# Reading a Binder Interface Through Its Swaps: A Minibinder Against YtxJ

The target is the bacillithiol system redox-active protein YtxJ from Cytophagales, possibly a single domain of it.

Target sequence: MNWNKLTDESQLAIIKEESAQQPVLIFKHSTTCSISAMAYSRLERNWNDAAGIKPYYLDLLQYRAISNKIAGEFGVEHESPQALLIHNGECVYDASHMAISFQALQQAV

Starting binder, a minibinder and the first template: QGFTREEEERLLRIIKRDIRLAEEELRELASGGDEEEIRQVREFLEFLRALEEVVETGDDGGRQKALRYFYDRFIRN

Backbone model:
């Protein structure tokens, strides 16, 4: 699994454009949280590129301004950890905490 | 810095959702899951149940502290 790092607000416009071609995952990760670490590990272990989802990783502790912008632009209240699935510039599915799973993301495509 | 009644109700709904999902995950892991993952989910479930008990039975001070701890870790963070 090859994460694209989300480190600049300008990448959100790129993500919206890319999401017209394939679903895009934004995974908000808190690096000091064991539940977030477990969600991260489960996504990597179960990931299948054949699902056609492009994964982006956001380090919440380093990039809070980007996290706030995501919540505003996609209309999804922030939780930590959180996964958002973007298609055609809109969030079509989101899950937080224990609800984050690759199977759920794949079913929402 | 206190939570409104509406905010407390939302936070409690999230805690209860996470309890249900953690219980479901433990049932699925019982059929051959990784021992470390089972331990992590069980510890999180025990933490959530302790929070729920304080929120439902505690005085105003205890309830606010428990909800603040959950909020800081899982909603704001």
């Amino acid at each position: 699994m090859n994460w694209n790092k989300l480190t600049d607000e300008s990448q959100l416009a790129i993500i919206k454009e890319e999401s017209a071609q394939q679903p895009v995952l934004i995974f908000k990760h808190s690096t000091t949280c064991s539940i977030s670490a477990m969600a991260y590990s489960r996504l990597e272990r179960n990931w299948n590129d054949a699902a056609g989802i492009k994964p982006y990783y956001l380090d919440l502790l380093q990039y809070r301004a980007i996290s706030n912008k995501i919540a505003g632009e996609f209309g999804v209240e922030h939780e930590s950890p959180q996964a958002l699935l973007i298609h055609n510039g809109e969030c079509v599915y989101d899950a937080s905490h224990m609800a984050i799973s690759f199977q759920a993301l794949q079913q929402a495509v | 810095q206190g939570f409104t009644r509406e905010e407390e109700e939302r936070l409690l709904r999230i805690i209860k959702r996470d309890i249900r999902l953690a219980e479901e995950e433990l049932r699925e892991l019982a059929s051959g899951g990784d021992e470390e993952e089972i331990r992590q989910v069980r510890e999180f479930l025990e933490f959530l149940r302790a929070l729920e008990e304080v929120v439902e039975t505690g005085d105003d001070g205890g309830r606010q502290k428990a909800l603040r701890y959950f909020y800081d870790r899982f909603i704001r963070n």

The structures and the outcomes below are all computed, not measured: they are what a prediction leads us to expect, and real binding may differ.

## 1. Phe74 to Asn, Ile75 to Asn

The first candidate carried two swaps near the end of the binder's third helix, Phe74 to Asn and Ile75 to Asn, and its predicted binding was far worse. The starting design stayed the template. There, binder Phe74 lay against target Ile35 and His97, while its backbone hydrogen-bonded to Ser80 and His97; binder Ile75 rested on target Glu79. With both asparagines, no reliable placement on the target was predicted. Losing two greasy side chains at once probably cost too much nonpolar contact, though the pair cannot be separated.

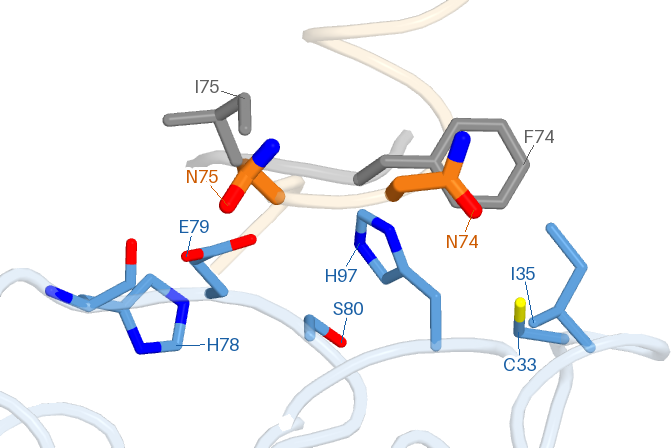
Close-up of Phe74 to Asn and Ile75 to Asn near target Ile35, Glu79, Ser80 and His97, with the old side chains gray, the new ones orange and the target's residues blue. Only one of the repeated predictions is pictured each time, with dashes for its possible hydrogen bonds; a bond that most other predictions lack is treated as absent in the text.

## 2. Glu37 to Lys

The Glu37 to Lys candidate, a single swap in helix 2, was predicted to bind the target less tightly than the template, which was kept. Binder Glu37 had formed salt bridges with target Arg42 and Arg45 and touched Met38. Lys37 instead placed a positive charge close to Arg45. Repulsion between like charges is the likely reason. Farther away, binder Arg17 lost its hydrogen bond to target His97, and Phe74 lost its contact with the same residue.

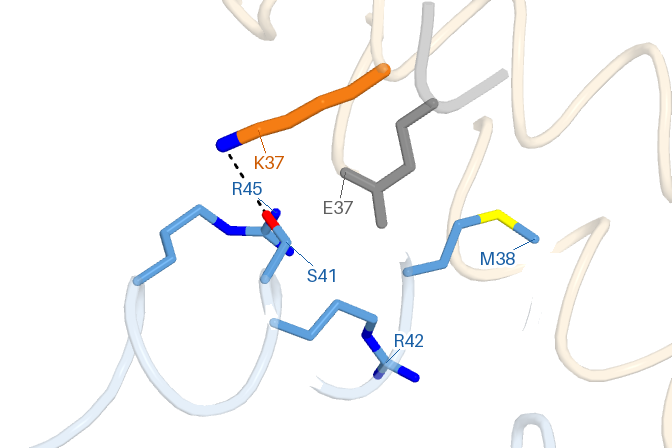
Close-up of Glu37 to Lys beside target Met38, Arg42 and Arg45.

## 3. Phe74 to Ile, Arg76 to Ala

Measured against the template, Phe74 to Ile with Arg76 to Ala lowered predicted affinity by a large margin, so the template stayed. Both positions are in helix 3. Binder Phe74 had its contacts with target Ile35 and His97, whereas Arg76 only grazed Arg64 and His78. The candidate had no trustworthy predicted pose. Isoleucine is nonpolar but lacks phenylalanine's flat ring, which may matter here; the paired swap leaves that open.

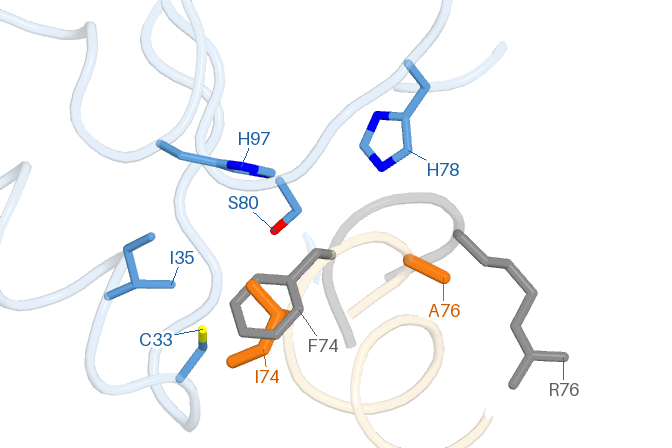
Close-up of Phe74 to Ile and Arg76 to Ala, with target Ile35, His78, Ser80 and His97.

## 4. Arg17 to Glu, Phe74 to Met

In the candidate with Arg17 to Glu and Phe74 to Met, the predicted bond with the target was about as strong as in the template, which was not replaced. Met74 kept every listed contact of Phe74: target Ile35 and His97, plus the backbone bonds to Ser80 and His97. In helix 1, Glu17 lost Arg17's salt bridge with target Glu79 and its hydrogen bond to His97. New contacts by binder Ala22 with Met98 and Gln40 with Met38 may have offset that loss.

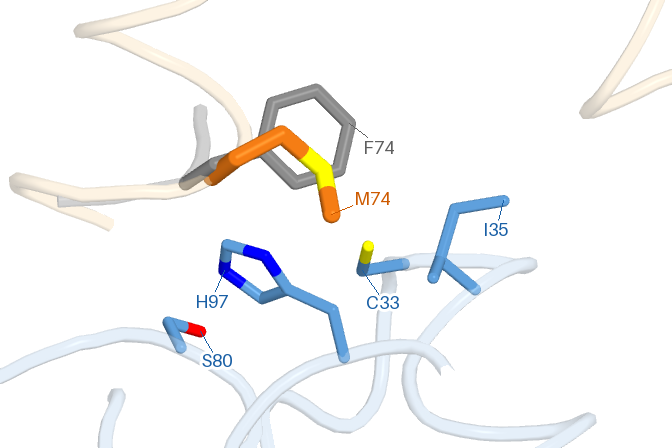
Close-up of Phe74 to Met against target Ile35, Ser80 and His97.

## 5. Arg10 to Lys, Ile14 to Val

Introducing Arg10 to Lys and Ile14 to Val, both in helix 1, brought no clear shift in predicted binding, and the template remained. Binder Arg10 had paired with target Glu77 and Glu79; Lys10 kept only the Glu77 salt bridge. Ile14 had brushed Glu79 and His97, and Val14 brushed only His97. Both swaps were conservative, one preserving positive charge and the other a nonpolar side chain, which plausibly explains the small effect.

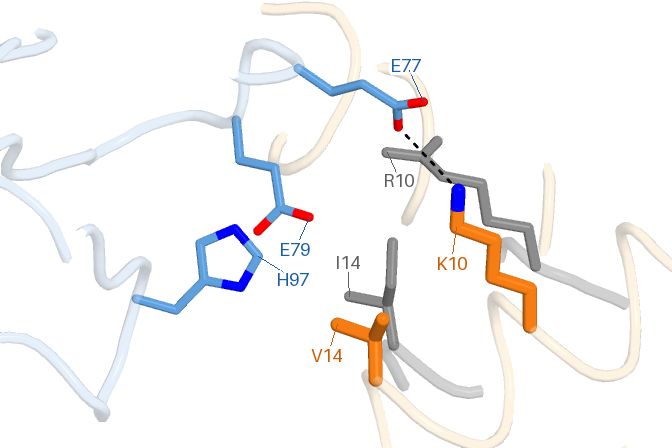
Close-up of Arg10 to Lys and Ile14 to Val near target Glu77, Glu79 and His97.

## 6. Phe44 to Tyr, Phe47 to Thr

Phe44 to Tyr with Phe47 to Thr, two swaps in helix 2, gave a large predicted improvement on the template and became the new one. Tyr44 held the same contacts with target Ile35 and Met98 that Phe44 had made. Position 47 had no steady target contact before or after. Elsewhere, binder Phe74 gained contact with Cys33, and Ile75 gained a backbone hydrogen bond to His78 as Asn77 lost one. These modest changes do not fully explain the size of the gain, or say which swap drove it.

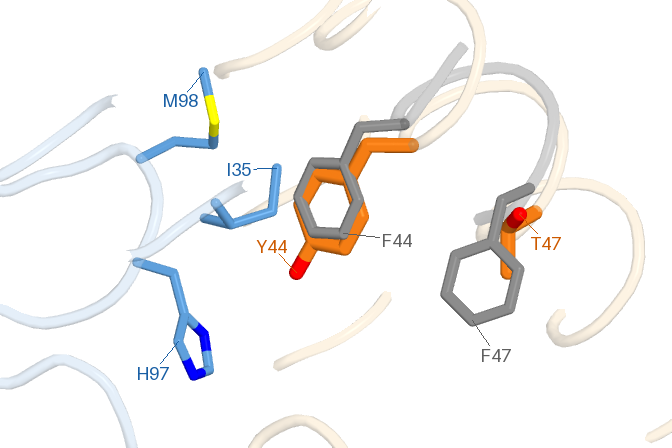
Close-up of Phe44 to Tyr and Phe47 to Thr, with target Ile35, His97 and Met98.

## 7. Ile14 to Met, Glu25 to Tyr

The next candidate put Ile14 to Met and Glu25 to Tyr into helix 1 of the new template, and predicted binding became far worse. The template was kept. Met14 gained firmer contact with target Glu79. Tyr25 touched Met38, Arg42 and Met98 and hydrogen-bonded to Arg45, but Glu25's salt bridge with Arg42 was gone. So were binder Glu37's salt bridge with Arg42 and Arg17's with Glu79. Losing negative charge beside the target's arginines probably outweighed the added contact.

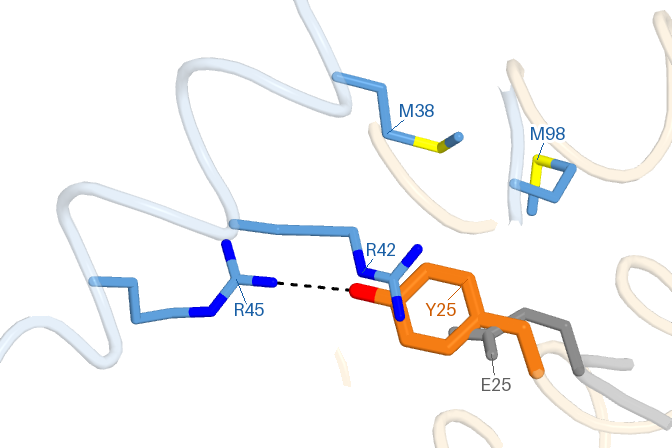
Close-up of Glu25 to Tyr among target Met38, Arg42, Arg45 and Met98.

## 8. Gln40 to Lys, Tyr44 to Arg

The candidate with Gln40 to Lys and Tyr44 to Arg, both in helix 2, was predicted to bind less tightly than the template, which stayed in place. Lys40 made fuller contact with target Met38, and Arg44 still reached Ile35 and Met98. However, binder Leu21 and Glu25 both lost contact with Met98, and Glu25 no longer lay against Arg42. Two added positive charges may suit this mixed nonpolar and arginine-bearing surface poorly.

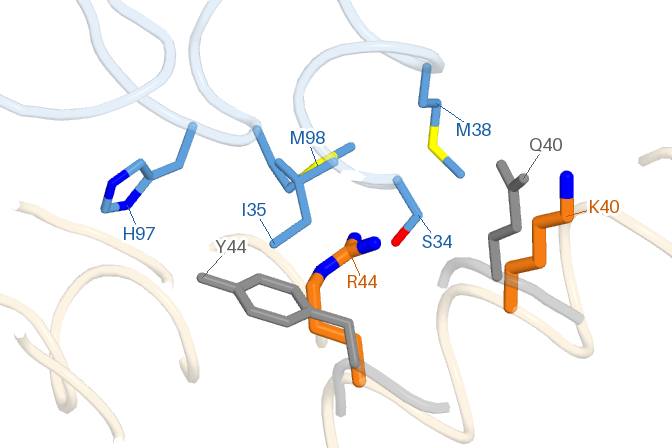
Close-up of Tyr44 to Arg and Gln40 to Lys near target Ile35, Met38 and Met98.

## 9. Glu37 to Arg, Arg76 to Lys

With the template as baseline, Glu37 to Arg and Arg76 to Lys sharply lowered predicted affinity, and the template held. Arg37 touched target Met38 and Arg42 but sat close to the like charges of Arg42 and Arg45, where Glu37 had made salt bridges. In helix 3, Lys76 kept a backbone hydrogen bond to Arg64 and lost the one to His78. Charge repulsion at position 37 is a likely contributor, as with lysine there earlier.

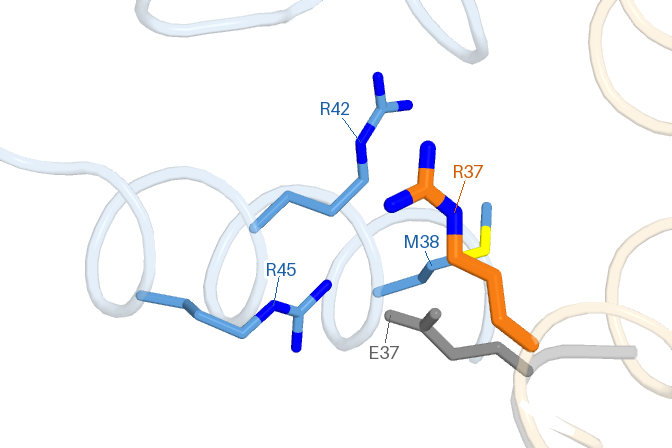
Close-up of Glu37 to Arg facing target Met38, Arg42 and Arg45.

## 10. Arg17 to Thr, Leu21 to Pro

In the Arg17 to Thr and Leu21 to Pro candidate, the predicted bond with the target was much weaker than in the template, which was retained. Thr17 lost Arg17's contacts with target Glu79 and His97. Pro21 still met Met98 but not Ala99, and the whole binder shifted on the target. Binder Asp18 moved its contacts from His97 to Met98. Proline commonly disrupts helices, so a disturbed helix 1 is a reasonable suspicion.

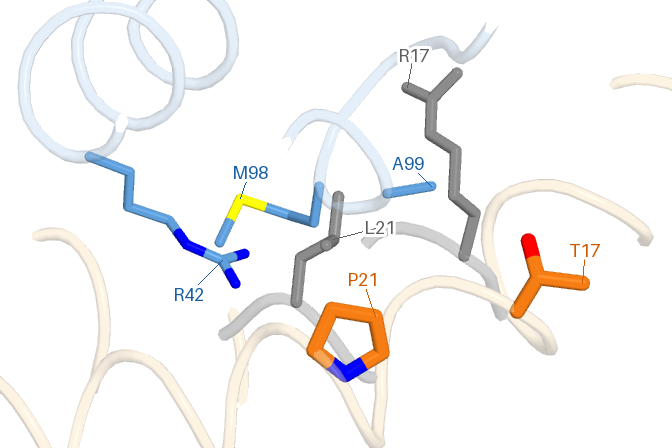
Close-up of Leu21 to Pro and Arg17 to Thr, the old binder laid onto the new pose, with target Arg42, Met98 and Ala99.

## 11. Tyr44 to His

Introducing Tyr44 to His alone gave a predicted improvement in binding, and this candidate became the template. His44 kept contact with target Ile35 and Met98. Around it, binder Gln40 gained contact with Met38, and Phe74 exchanged Cys33 for Ile35, while Ile75 lost a backbone hydrogen bond with Ser80. Histidine is a smaller aromatic side chain that is still polar, which may suit this spot, although the contacts alone do not settle why it did better.

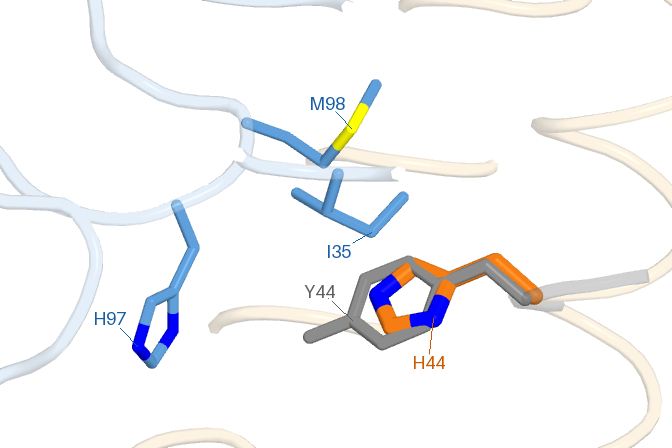
Close-up of Tyr44 to His beside target Ile35, His97 and Met98.

## 12. Arg10 to Asn, Glu37 to Leu

Arg10 to Asn with Glu37 to Leu was a large predicted step back from the template, which stayed. The template's Arg10 had salt bridges with target Glu77 and Glu79, and its Glu37 had them with Arg42 and Arg45. Both swaps removed a charge that had an opposite partner on the target, and no dependable pose was predicted. Losing both charged anchors together probably explains much of the drop, but their shares are unknown.

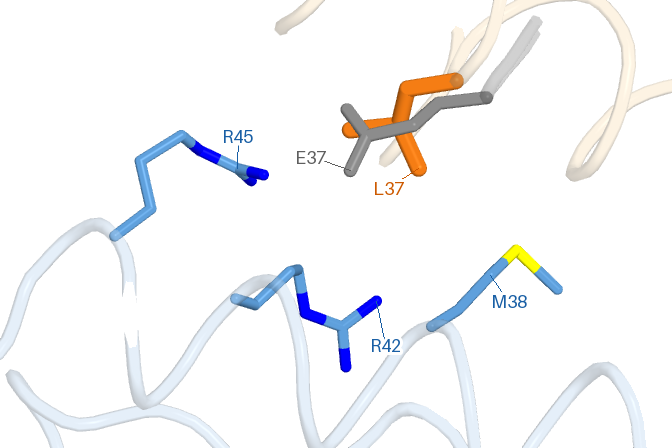
Close-up of Glu37 to Leu near target Met38, Arg42 and Arg45.

## 13. Arg73 to Ile, Ile75 to Glu

This candidate paired Arg73 to Ile with Ile75 to Glu in helix 3, and its predicted binding was far worse, leaving the template unchanged. Position 73 grazed target Cys33 and Ser80 before and after. Glu75 kept the backbone hydrogen bond to His78, but its side chain now sat near the like charge of Glu79, where Ile75 had made nonpolar contact. Binder Arg10 also lost its salt bridge with Glu79. Repulsion at Glu79 is a plausible cause.

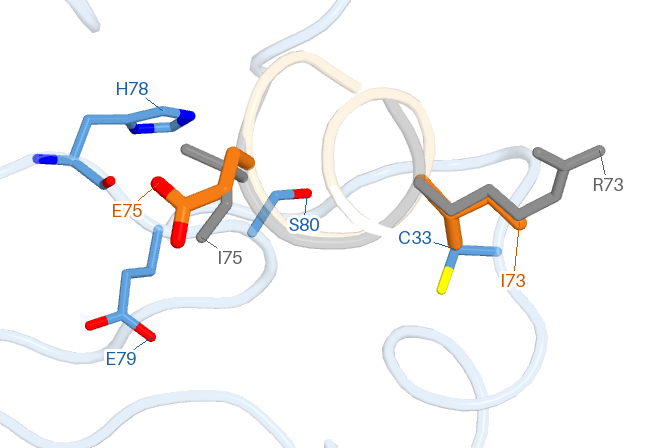
Close-up of Ile75 to Glu and Arg73 to Ile, with target Cys33, His78, Glu79 and Ser80.

## 14. Phe74 to Leu

The Phe74 to Leu candidate, a single swap, was predicted to bind the target far less tightly than the template, which was kept. Phe74 had covered target Ile35 and His97 and held backbone hydrogen bonds to Ser80 and His97. With Leu74, no confident placement emerged. Leucine is nonpolar but smaller and not aromatic, so lost ring contact is a possible reason.

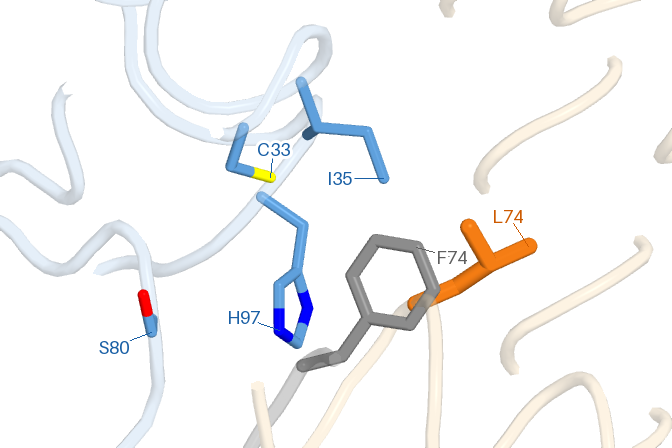
Close-up of Phe74 to Leu near target Ile35, Ser80 and His97.

## 15. Arg76 to Ala, Asn77 to Gly

Relative to the template, Arg76 to Ala and Asn77 to Gly lowered predicted affinity, and the template stayed. Ala76 kept a backbone hydrogen bond to target Arg64 and gained one to His78. At the binder's last residue, Asn77 had touched Leu61, hydrogen-bonded to Arg64 and made backbone bonds to Ser30 and Ser80. Gly77 retained only a backbone bond to Arg64. Having no side chain to contribute, glycine likely left this end less well held.

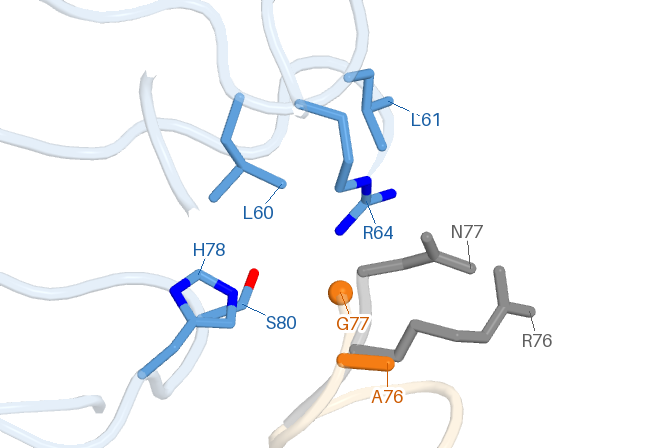
Close-up of Asn77 to Gly and Arg76 to Ala around target Leu61, Arg64, His78 and Ser80.

## 16. Glu37 to Gln, Asn77 to Tyr

In the candidate with Glu37 to Gln and Asn77 to Tyr, the predicted bond with the target was much weaker than in the template, which remained. Gln37 only skimmed target Met38, Arg42 and Arg45, without Glu37's salt bridges. Tyr77 still touched Leu61 but lost the hydrogen bonds to Ser30, Arg64 and Ser80. Glutamine is close to glutamate in size but uncharged, so the missing charge probably mattered, alongside the losses at position 77.

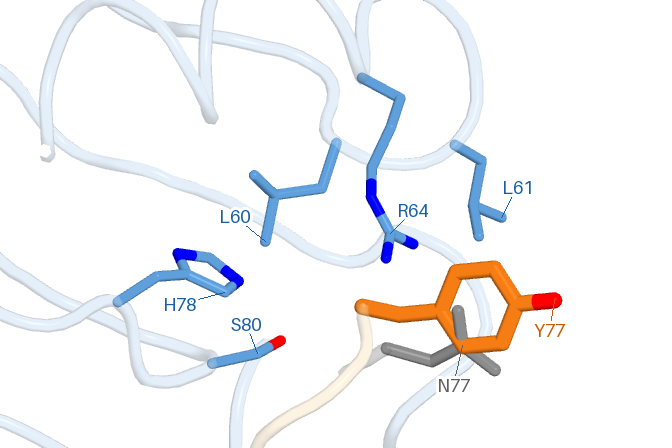
Close-up of Asn77 to Tyr near target Leu61, Arg64, His78 and Ser80.

## 17. Glu25 to Asp, Leu29 to Asn

Introducing Glu25 to Asp and Leu29 to Asn in helix 1 gave a predicted improvement in binding, and the pair was carried into a new template. Asp25 kept the salt bridge with target Arg42 and the contact with Met98, though it no longer lay along Arg42. Position 29 grazed Arg42 in both versions. Aspartate preserves the negative charge on a shorter side chain, which is consistent with the result, but neither swap's share is known.

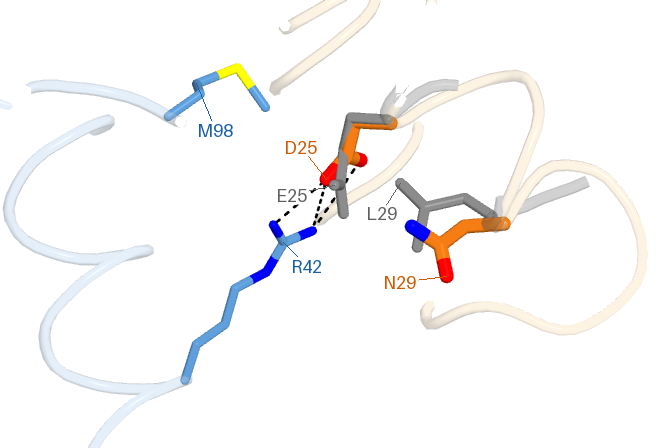
Close-up of Glu25 to Asp and Leu29 to Asn beside target Arg42 and Met98.

## 18. Arg73 to Asn, Phe74 to Leu

Arg73 to Asn with Phe74 to Leu produced no clear predicted change from the template, which was kept. Asn73 grazed target Cys33 and Ser80, as Arg73 had. Leu74 kept both backbone hydrogen bonds and its contact with His97, losing only Ile35, while binder Ile75 gained a backbone bond with Ser80. The same leucine had fared far worse alone in an earlier template; the contacts do not show whether Asn73 or the changed background made the difference.

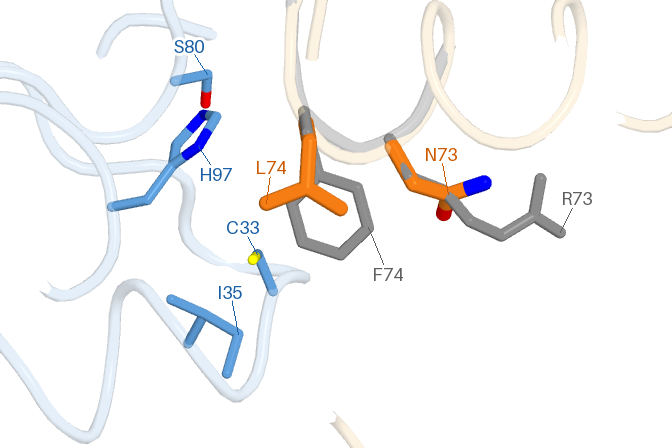
Close-up of Phe74 to Leu and Arg73 to Asn, with target Cys33, Ile35, Ser80 and His97.

## 19. Arg17 to Gln, Glu37 to Ala

The candidate with Arg17 to Gln and Glu37 to Ala had worse predicted binding than the template, which stayed. Gln17 lost the contacts with target Glu79 and His97. Ala37 still touched Met38 but could not pair with Arg42 or Arg45. Binder Asp34 formed a new salt bridge with Arg45, while Gln40 lost Met38. The lost charge at position 37 probably contributed, and the new salt bridge evidently did not make up the predicted deficit.

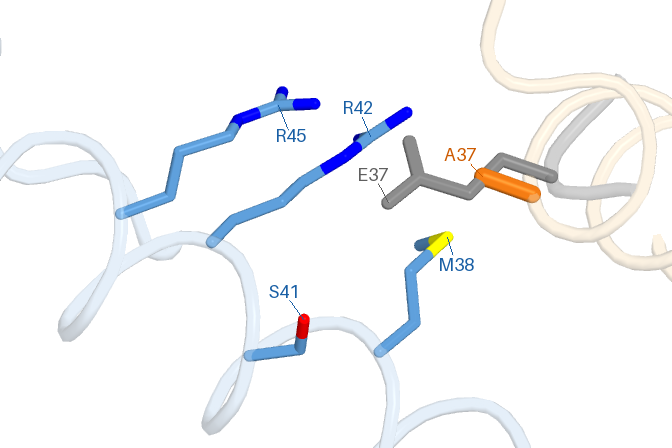
Close-up of Glu37 to Ala near target Met38, Arg42 and Arg45.

## The final design

The best design overall was the template set by Glu25 to Asp and Leu29 to Asn. It also carried His44 and Thr47, and its predicted binding was far better than the starting design's.

Final binder sequence: QGFTREEEERLLRIIKRDIRLAEEDLRENASGGDEEEIRQVREHLETLRALEEVVETGDDGGRQKALRYFYDRFIRN

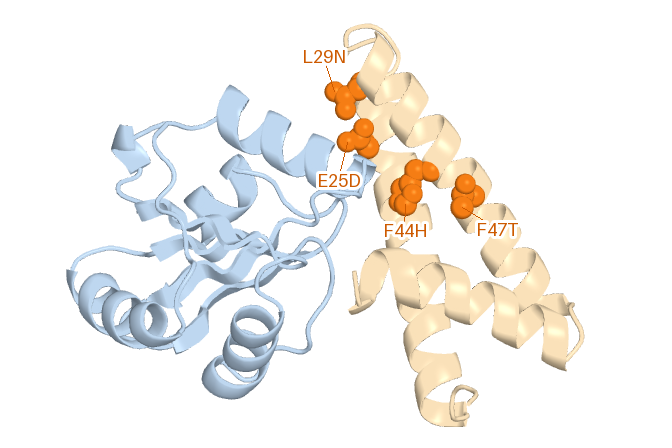
The whole final complex, with the target pale blue, the binder pale orange and the side chains that differ from the start shown as orange spheres.

## What this target wants from a binder

The predictions favor matching charge along the target's helical arginines. Binder position 37 should be glutamate, facing Arg42 and Arg45: lysine alone did worse, and arginine, leucine, glutamine and alanine all did worse in pairs. Position 25 favors a short acidic side chain toward Arg42; tyrosine fared badly there, though alongside another swap. At position 10, a positive charge suits Glu77 and Glu79, and lysine was tolerated. Arg17 faces Glu79 too, but its role is less certain, since glutamate there cost nothing clear when paired with Met74.

Near Ile35 and Met98, position 44 favors a polar aromatic side chain. Histidine improved on tyrosine by itself, while arginine did worse in a pair.

Position 74 favors a large nonpolar side chain against Ile35 and His97. Phenylalanine is the safest choice; methionine held up in one pair, and leucine depended on its context. Position 75 favors a nonpolar side chain beside Glu79, with asparagine and glutamate both doing badly in pairs. Asn77 seems worth keeping for its contacts with Ser30, Leu61, Arg64 and Ser80.

What to avoid, then, is positive charge facing Arg42 and Arg45, negative charge beside Glu79 at position 75, and, more tentatively, proline within helix 1.